Our target is subunit IIB of a PTS mannose/fructose/sorbose transporter from Bacillota, part of a bacterial system that phosphorylates sugars as it imports them.

Here is the target sequence: MIIHYRVDERVIHGQTTTKLTKETTIHGIIVVDDKIAADPFMKQLYKTTLPESIKVYCFDTEKALKKLPEADASQKNYLVIFKYPTTVAALIERGYRLSSQLNIGPQSVREGSAYIMPMIGLLPEEIQALDIIEQAGTKIILNPQFMTPNYTWKEARTKANLK

And here is our starting binder, a nanobody: EVQLVESGGGLVQPGRSLTLSCAASGFTVSSYVMTWYRQAPGKQRELVAFIKGKLIDVADSVKGRFTISRDNAKNSIYLQMNSLRPEDTALYYCAAGGHFTSSGRFDPDYWGQGTQVTVSS

Predicted starting complex, target first:
């Protein structure tokens, strides 16, 4: 089953995986990103940062539409990581529905980003992606460091004074 | 104290071979991901190869020409560079450990001082 969905620009980060693996046994990590999926060098490099018991899968959007439902139905536990919220919105627009909440990890401020909260800056298209994801019925929690307090997307939007 | 000491660089003609060595002290090379990076003049440092256990690969730009290996008894890693080209000219760094940054770049914990490789006719 998919036990955690996360958007994290760092993708596989030791702090994230350490915290999640202490709470629940993770058998695999699924990265969904078109660029990463096309790079077998990066896939193997990600595996060097993880315990041998955890398998790494890198899917593009097309493969993820097929494989994520299989991961949901599996007896094995998966962490699903997206680099950008726009990837999640693209899956939803193509009919995928997340089986649980989407967690928003760090997203660095870039040229054109709006400041949302510490460690989270979002481009206009990423803000729109989170709106699409929420409107589709997915609960969104912003918790970049697994610290309290965390915020819903609605709360974070309001605090950031977005329209 | 962690130390990484590269050696084996030099001036070579195109088409020739070099072997770079990296001797590690203060840690065991088999316990960490070990990497080779290179930095050409005026360019950013690029990841060339990595090794951790059975996880071994080289960058596309050098695939088929470069091989990374490890000798646990000598606590060392090697970069075998064959069919060298002028574009391989760079300062080559050994590195140990690391994590992924926010940009998705792999960032080693420890760096050697580097060894110069110059490929020219």
């Amino acid at each position: 089953m998919i036990i955690h969905y996360r958007v994290d620009e760092r993708v596989i980060h030791g702090q994230t995986t350490t915290k999640l693996t202490k709470e629940t046994t993770i058998h695999g990590i699924i990265v969904v990103d078109d660029k990463i999926a096309a790079d077998p060098f990066m896939k193997q490099l990600y595996k060097t940062t993880l315990p041998e018991s955890i398998k790494v899968y890198c899917f593009d959007t097309e493969k993820a539409l097929k494989k994520l439902p299989e991961a949901d139905a599996s007896q094995k536990n998966y962490l699903v990581i997206f680099k950008y919220p726009t990837t999640v919105a693209a899956l939803i627009e193509r009919g995928y529905r997340l089986s649980s909440q989407l967690n928003i990890g760090p997203q660095s401020v870039r040229e054109g980003s709006a400041y949302i909260m510490p460690m989270i800056g979002l481009l206009p298209e990423e803000i729109q992606a989170l709106d699409i994801i929420e409107q589709a019925g997915t609960k969104i929690i912003l918790n970049p460091q697994f610290m309290t307090p965390n915020y819903t997307w609605k709360e974070a939007r309001t605090k950031a004074n977005l329209k | 104290e962690v130390q990484l000491v590269e050696s084996g660089g030099g001036l070579v003609q195109p088409g020739r071979s070099l072997t770079l060595s990296c001797a590690a002290s203060g840690f065991t090379v088999s316990s960490y991901v070990m990497t080779w990076y290179r930095q050409a003049p005026g360019k950013q440092r690029e990841l060339v190869a990595f090794i951790k256990g059975k996880l071994i690969d080289v960058a596309d730009s050098v695939k088929g020409r470069f091989t990374i290996s490890r000798d646990n008894a000598k606590n060392s890693i090697y970069l075998q560079m064959n069919s060298l080209r002028p574009e391989d000219t760079a300062l080559y760094y050994c590195a140990a450990g690391g994590h992924f940054t926010s940009s998705g770049r792999f960032d080693p914990d420890y760096w050697g001082q580097g060894t110069q490789v110059t490929v020219s006719s």

The site has two parts: a helical stretch presenting F41, Q44, L45 and T48, and neighboring loops carrying polar residues such as E9 and K83. Numbering runs sequentially along each chain, without an antibody scheme. All structures and outcomes are computed rather than measured, with outcomes reflecting how a model scores each interface.

## Trial 1: Position 33

We begin with V to Q at position 33, in CDR1, where valine rests against the target's T48. Predicted affinity falls sharply. The model cannot place this variant reliably; perhaps glutamine is too long for the space.

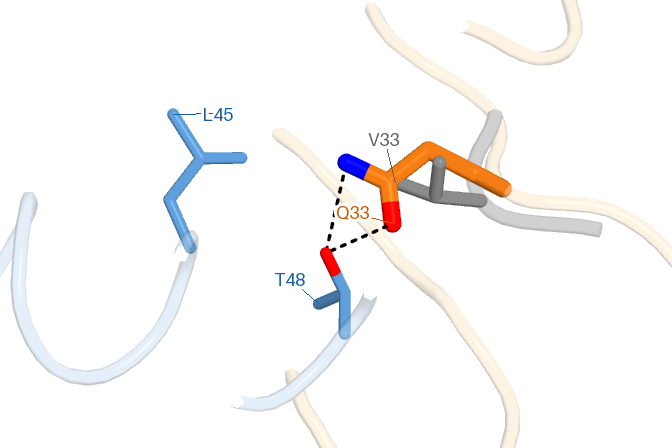
V to Q at position 33 beside target L45 and T48, with the old side chain gray, the new one orange and target residues blue. Each close-up shows one of several predicted models, with close polar atoms joined by dashes; the text follows the consensus of the predictions, so the two can differ.

## Trial 2: Position 106

Next comes F to Y at position 106, a CDR3 residue touching target L45. The change is expected to hurt. Tyrosine keeps that contact, so the cause is unclear, though its hydroxyl may suit these nonpolar surroundings poorly.

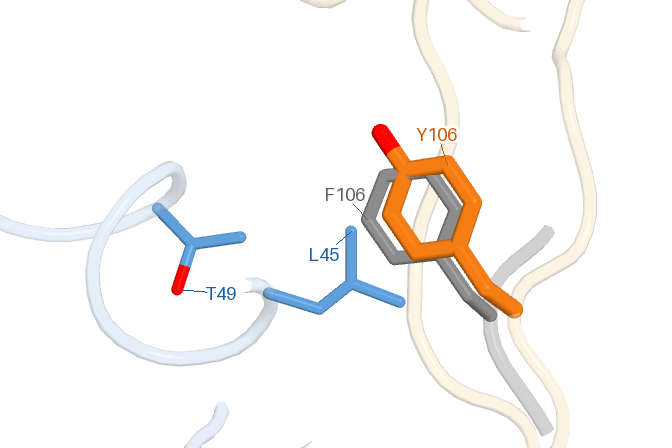
F to Y at position 106, near target L45 and T49.

## Trial 3: Positions 102 and 104

Now we pair S to K at position 102 with G to Y at position 104. The serine contacts target E9, while the glycine only grazes E9, M42 and K83. Together they are predicted to weaken binding.

Yet contacts grow. Lysine touches E9 and hydrogen-bonds to target S108 and, through its backbone, K83. Tyrosine meets target V11, I36, Y46 and K83. The added bulk may strain the loop, but we cannot separate the two changes.

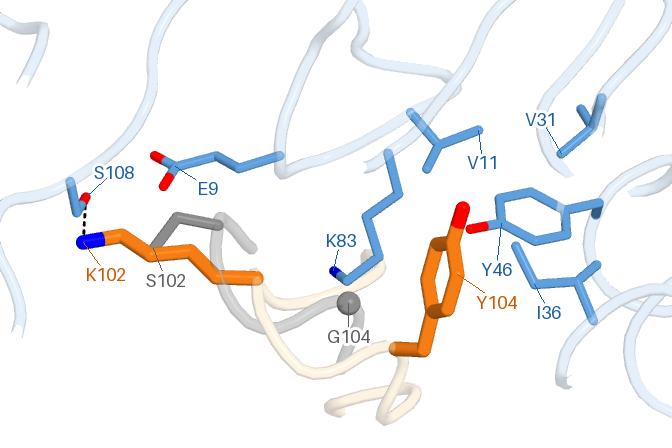
S to K at position 102 and G to Y at position 104, among target E9, V11, I36, Y46, K83 and S108.

## Trial 4: Position 50

Consider F to I at position 50, in CDR2. The ring lies across target F41, Q44, L45 and T48. This variant is far inferior by the score. No dependable pose emerges, plausibly because isoleucine cannot span that much helix.

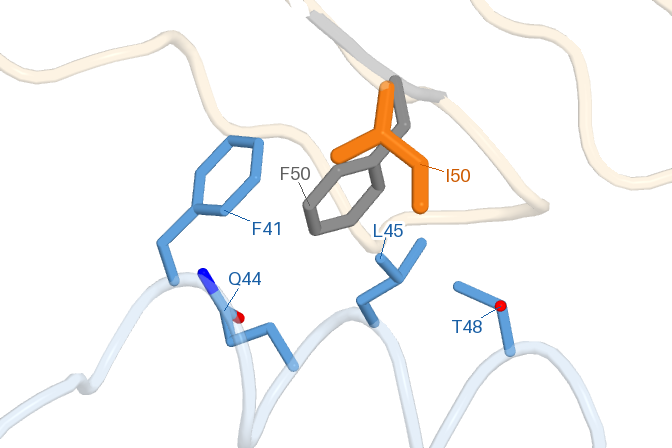
F to I at position 50, overlaid on the earlier design's pose, with target F41, Q44, L45 and T48.

## Trial 5: Position 58

What about V to K at position 58, where valine just brushes target F41? Predicted affinity falls. Lysine makes the same marginal contact, so the contacts leave this result unexplained.

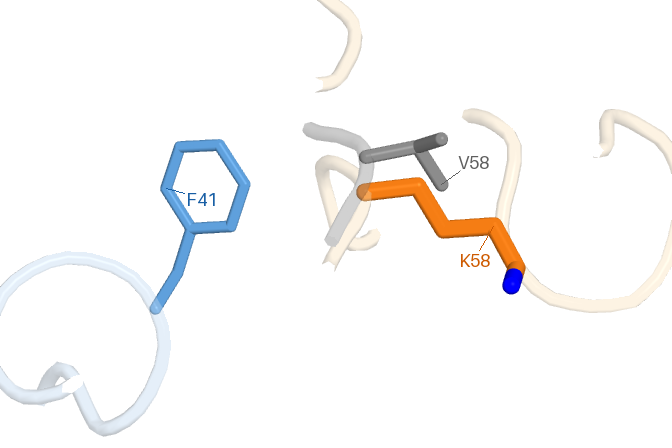
V to K at position 58, near target F41.

## Trial 6: Position 52

We try K to L at position 52. The lysine leans on target T48 and hydrogen-bonds to its backbone. The change is predicted to impair binding severely. The resulting pose is uncertain, but leucine's side chain cannot donate that hydrogen bond, a likely reason.

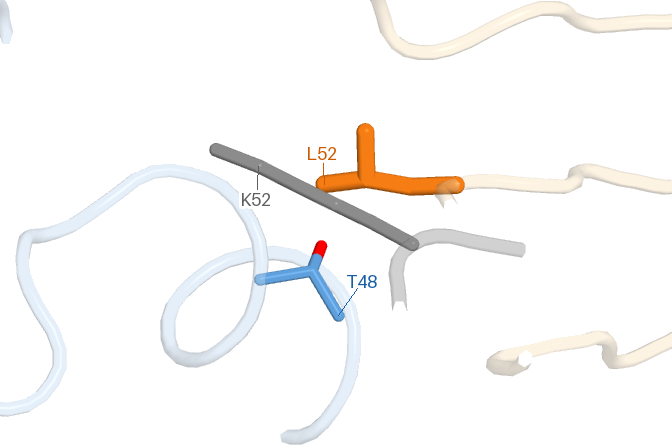
K to L at position 52, beside target T48.

## Trial 7: Positions 50 and 55

Here F to V at position 50 accompanies L to Q at position 55. The phenylalanine covers the target helix, and the leucine contacts its K47 and T48. Predicted affinity drops steeply. The model finds no convincing arrangement; losing the ring could be enough, although glutamine may contribute.

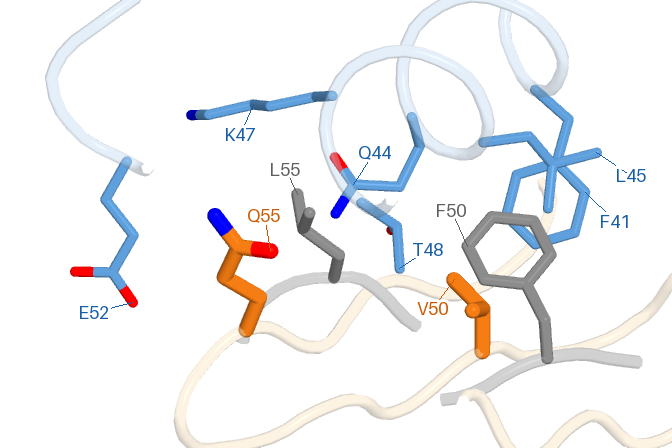
F to V at position 50 and L to Q at position 55, with target F41, Q44, L45, K47 and T48.

## Trial 8: Positions 55 and 102

Take L to I at position 55 with S to P at position 102. The leucine touches target K47 and T48, and the serine touches E9. This pair is predicted to improve binding, and both changes enter the running best.

Isoleucine adds target Q44. Proline contacts E9 and R10 and forms a backbone hydrogen bond to K83, while the binder's F100 loses target T49. Broader helix coverage or a stiffer loop could explain the gain.

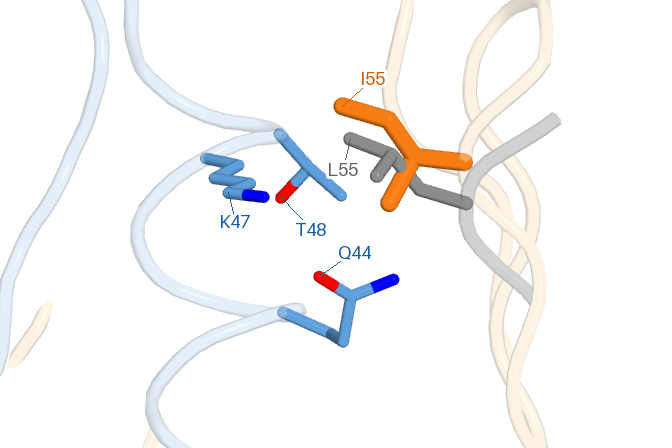
L to I at position 55, against target Q44, K47 and T48.

## Trial 9: Positions 33 and 58

On that design we make V to N at position 33 and V to Y at position 58. The first valine contacts target T48; the second skims F41. The result is inferior by the score.

Asparagine adds a hydrogen bond to T48, tyrosine remains peripheral, and the binder's P102 loses its bond to target K83. The new bond may not repay the cost of burying a polar group, though either change could be responsible.

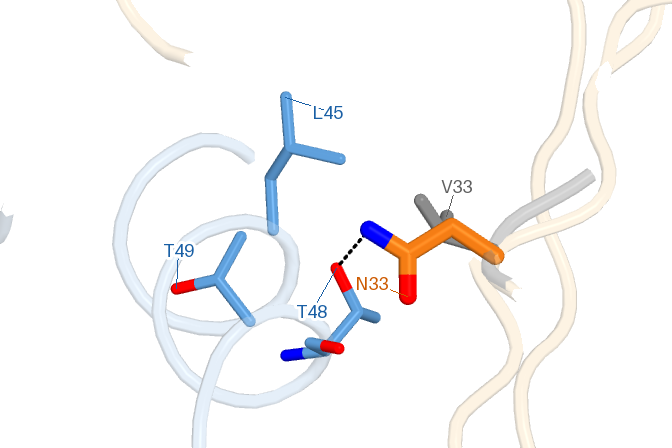
V to N at position 33, near target L45, T48 and T49.

## Trial 10: Position 106

We revisit the ring touching target L45, with F to W at position 106. Predicted affinity is essentially unchanged, so phenylalanine stays. Tryptophan reaches both L45 and T49, but the binder's K52 loses its hydrogen bond to target T48, and the effects may cancel.

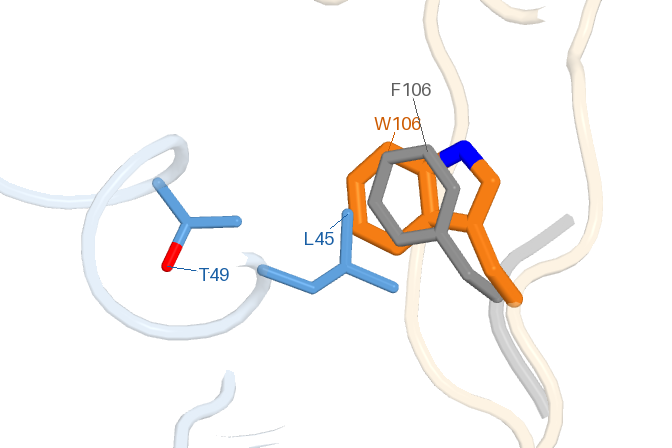
F to W at position 106, beside target L45 and T49.

## Trial 11: Position 101

Next is T to G at position 101, where threonine hardly reaches target E9 and R10. Predicted affinity rises, giving a new running best.

Glycine makes little contact itself, but its neighbors shift. F100 regains target T49, S103's backbone hydrogen-bonds to target K83, and G104 bonds backbone to backbone with target E9. Meanwhile P102 gives up its close contacts and its hydrogen bond. Glycine's flexibility probably lets the loop settle differently.

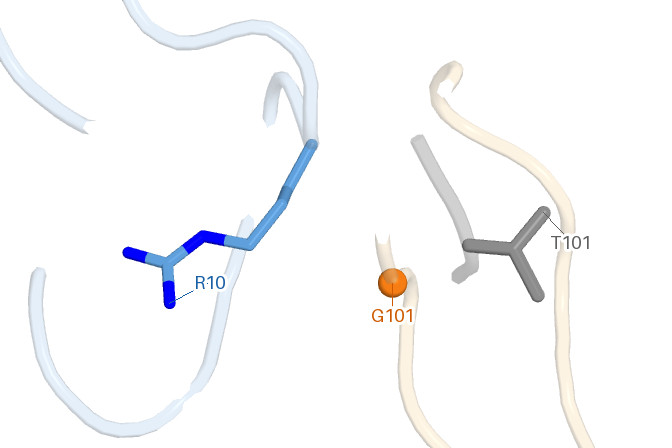
T to G at position 101, near target R10.

## Trial 12: Position 50

Now we test F to V at position 50 alone, replacing the ring over target F41, Q44, L45 and T48. It is predicted to weaken binding greatly. Valine retains only F41, and the binder's G104 loses its bond to target E9. As with isoleucine, a smaller branched side chain seems unable to cover the helix.

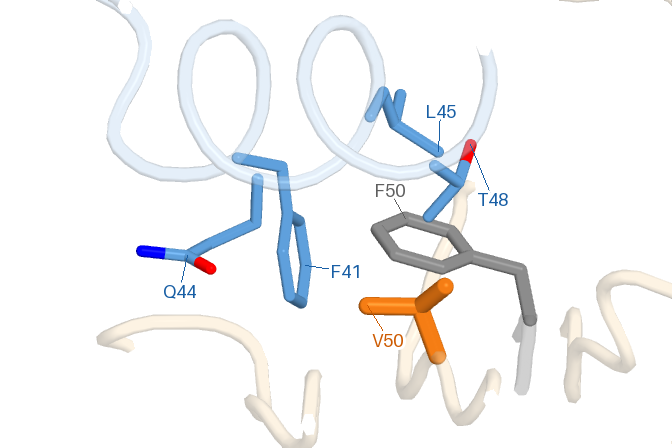
F to V at position 50, facing target F41, Q44, L45 and T48.

## Trial 13: Positions 57 and 102

We combine D to V at position 57 with P to T at position 102. The aspartate sits against target F41, and the proline now only brushes E9, R10 and S108. The combination is expected to hurt badly. Without a trustworthy pose, we cannot tell whether the lost charge, a looser loop or something else matters.

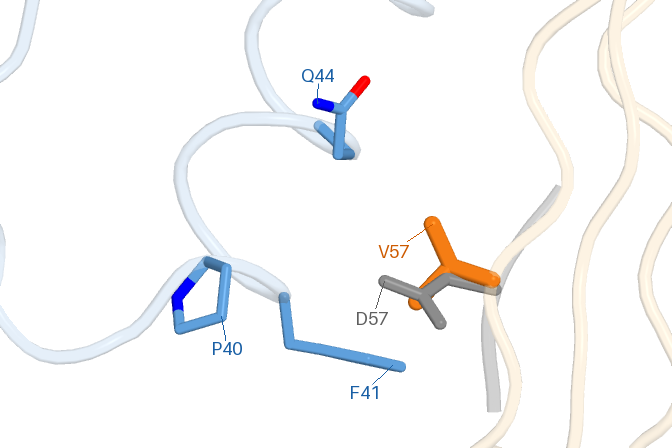
D to V at position 57, near target P40, F41 and Q44.

## Trial 14: Position 104

Consider G to N at position 104, whose backbone hydrogen-bonds to that of target E9. This is predicted to impair binding. Asparagine touches target V11 and bonds to Y46, but the E9 bond disappears, as does the one from binder S103 to target K83. The loop may need a shape that glycine adopts most easily.

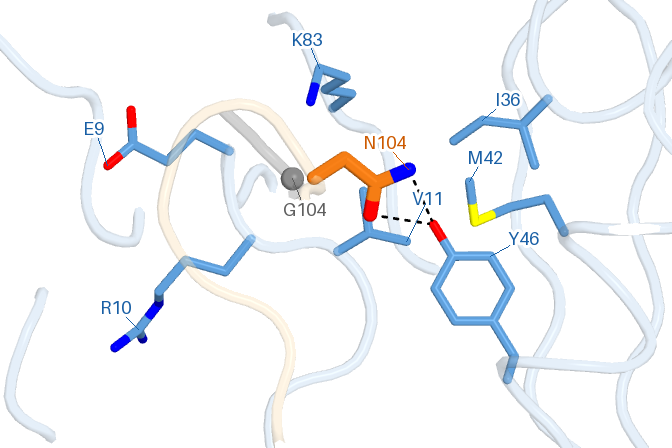
G to N at position 104, among target E9, V11, Y46 and K83.

## Trial 15: Position 103

Next door, we make S to F at position 103, where serine's backbone bonds to target K83. The change is predicted to strengthen binding, and we keep it.

The backbone retains K83 and adds a hydrogen bond to target E9, while the ring lies against target S108 and R110. Elsewhere, the binder's A59 meets target F41. The ring probably extends the interface while preserving the loop's backbone bonding.

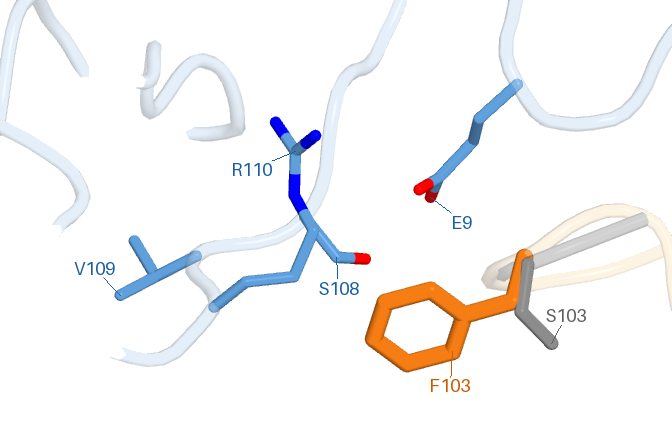
S to F at position 103, with target E9, S108, V109 and R110.

## What this target wants

The overall best carries L to I at position 55, T to G at position 101, S to P at position 102 and S to F at position 103. It is far superior to the start by the score, and its interface is modelled with confidence.

Here is its sequence: EVQLVESGGGLVQPGRSLTLSCAASGFTVSSYVMTWYRQAPGKQRELVAFIKGKIIDVADSVKGRFTISRDNAKNSIYLQMNSLRPEDTALYYCAAGGHFGPFGRFDPDYWGQGTQVTVSS

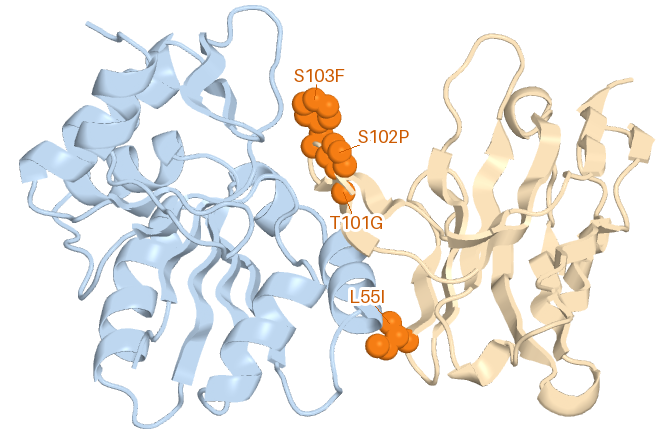
The final complex, with the target pale blue, the binder pale orange and side chains that differ from the start as orange spheres.

Against the target helix, the predictions favor a broad aromatic ring at binder position 50, a compact valine at 33, and a lysine at 52 to hydrogen-bond with target T48. The binder's L47, D57 and A59 meet target F41, I55 lies farther along the helix, and F100 and F106 cover target L45. At 106, tryptophan is tolerated and tyrosine is disfavored.

Against the target loops, they favor a CDR3 whose backbone bonds to E9 and K83, with glycines at 101 and 104 and phenylalanine at 103. The binder's I55 and P102 arrive together, so neither earns separate credit.

They argue against shrinking position 50, trading away lysine's hydrogen bond at 52, placing lysine at 58 or adding a side chain at 104. Extra contacts alone need not raise predicted affinity, especially when existing backbone hydrogen bonds are lost in exchange.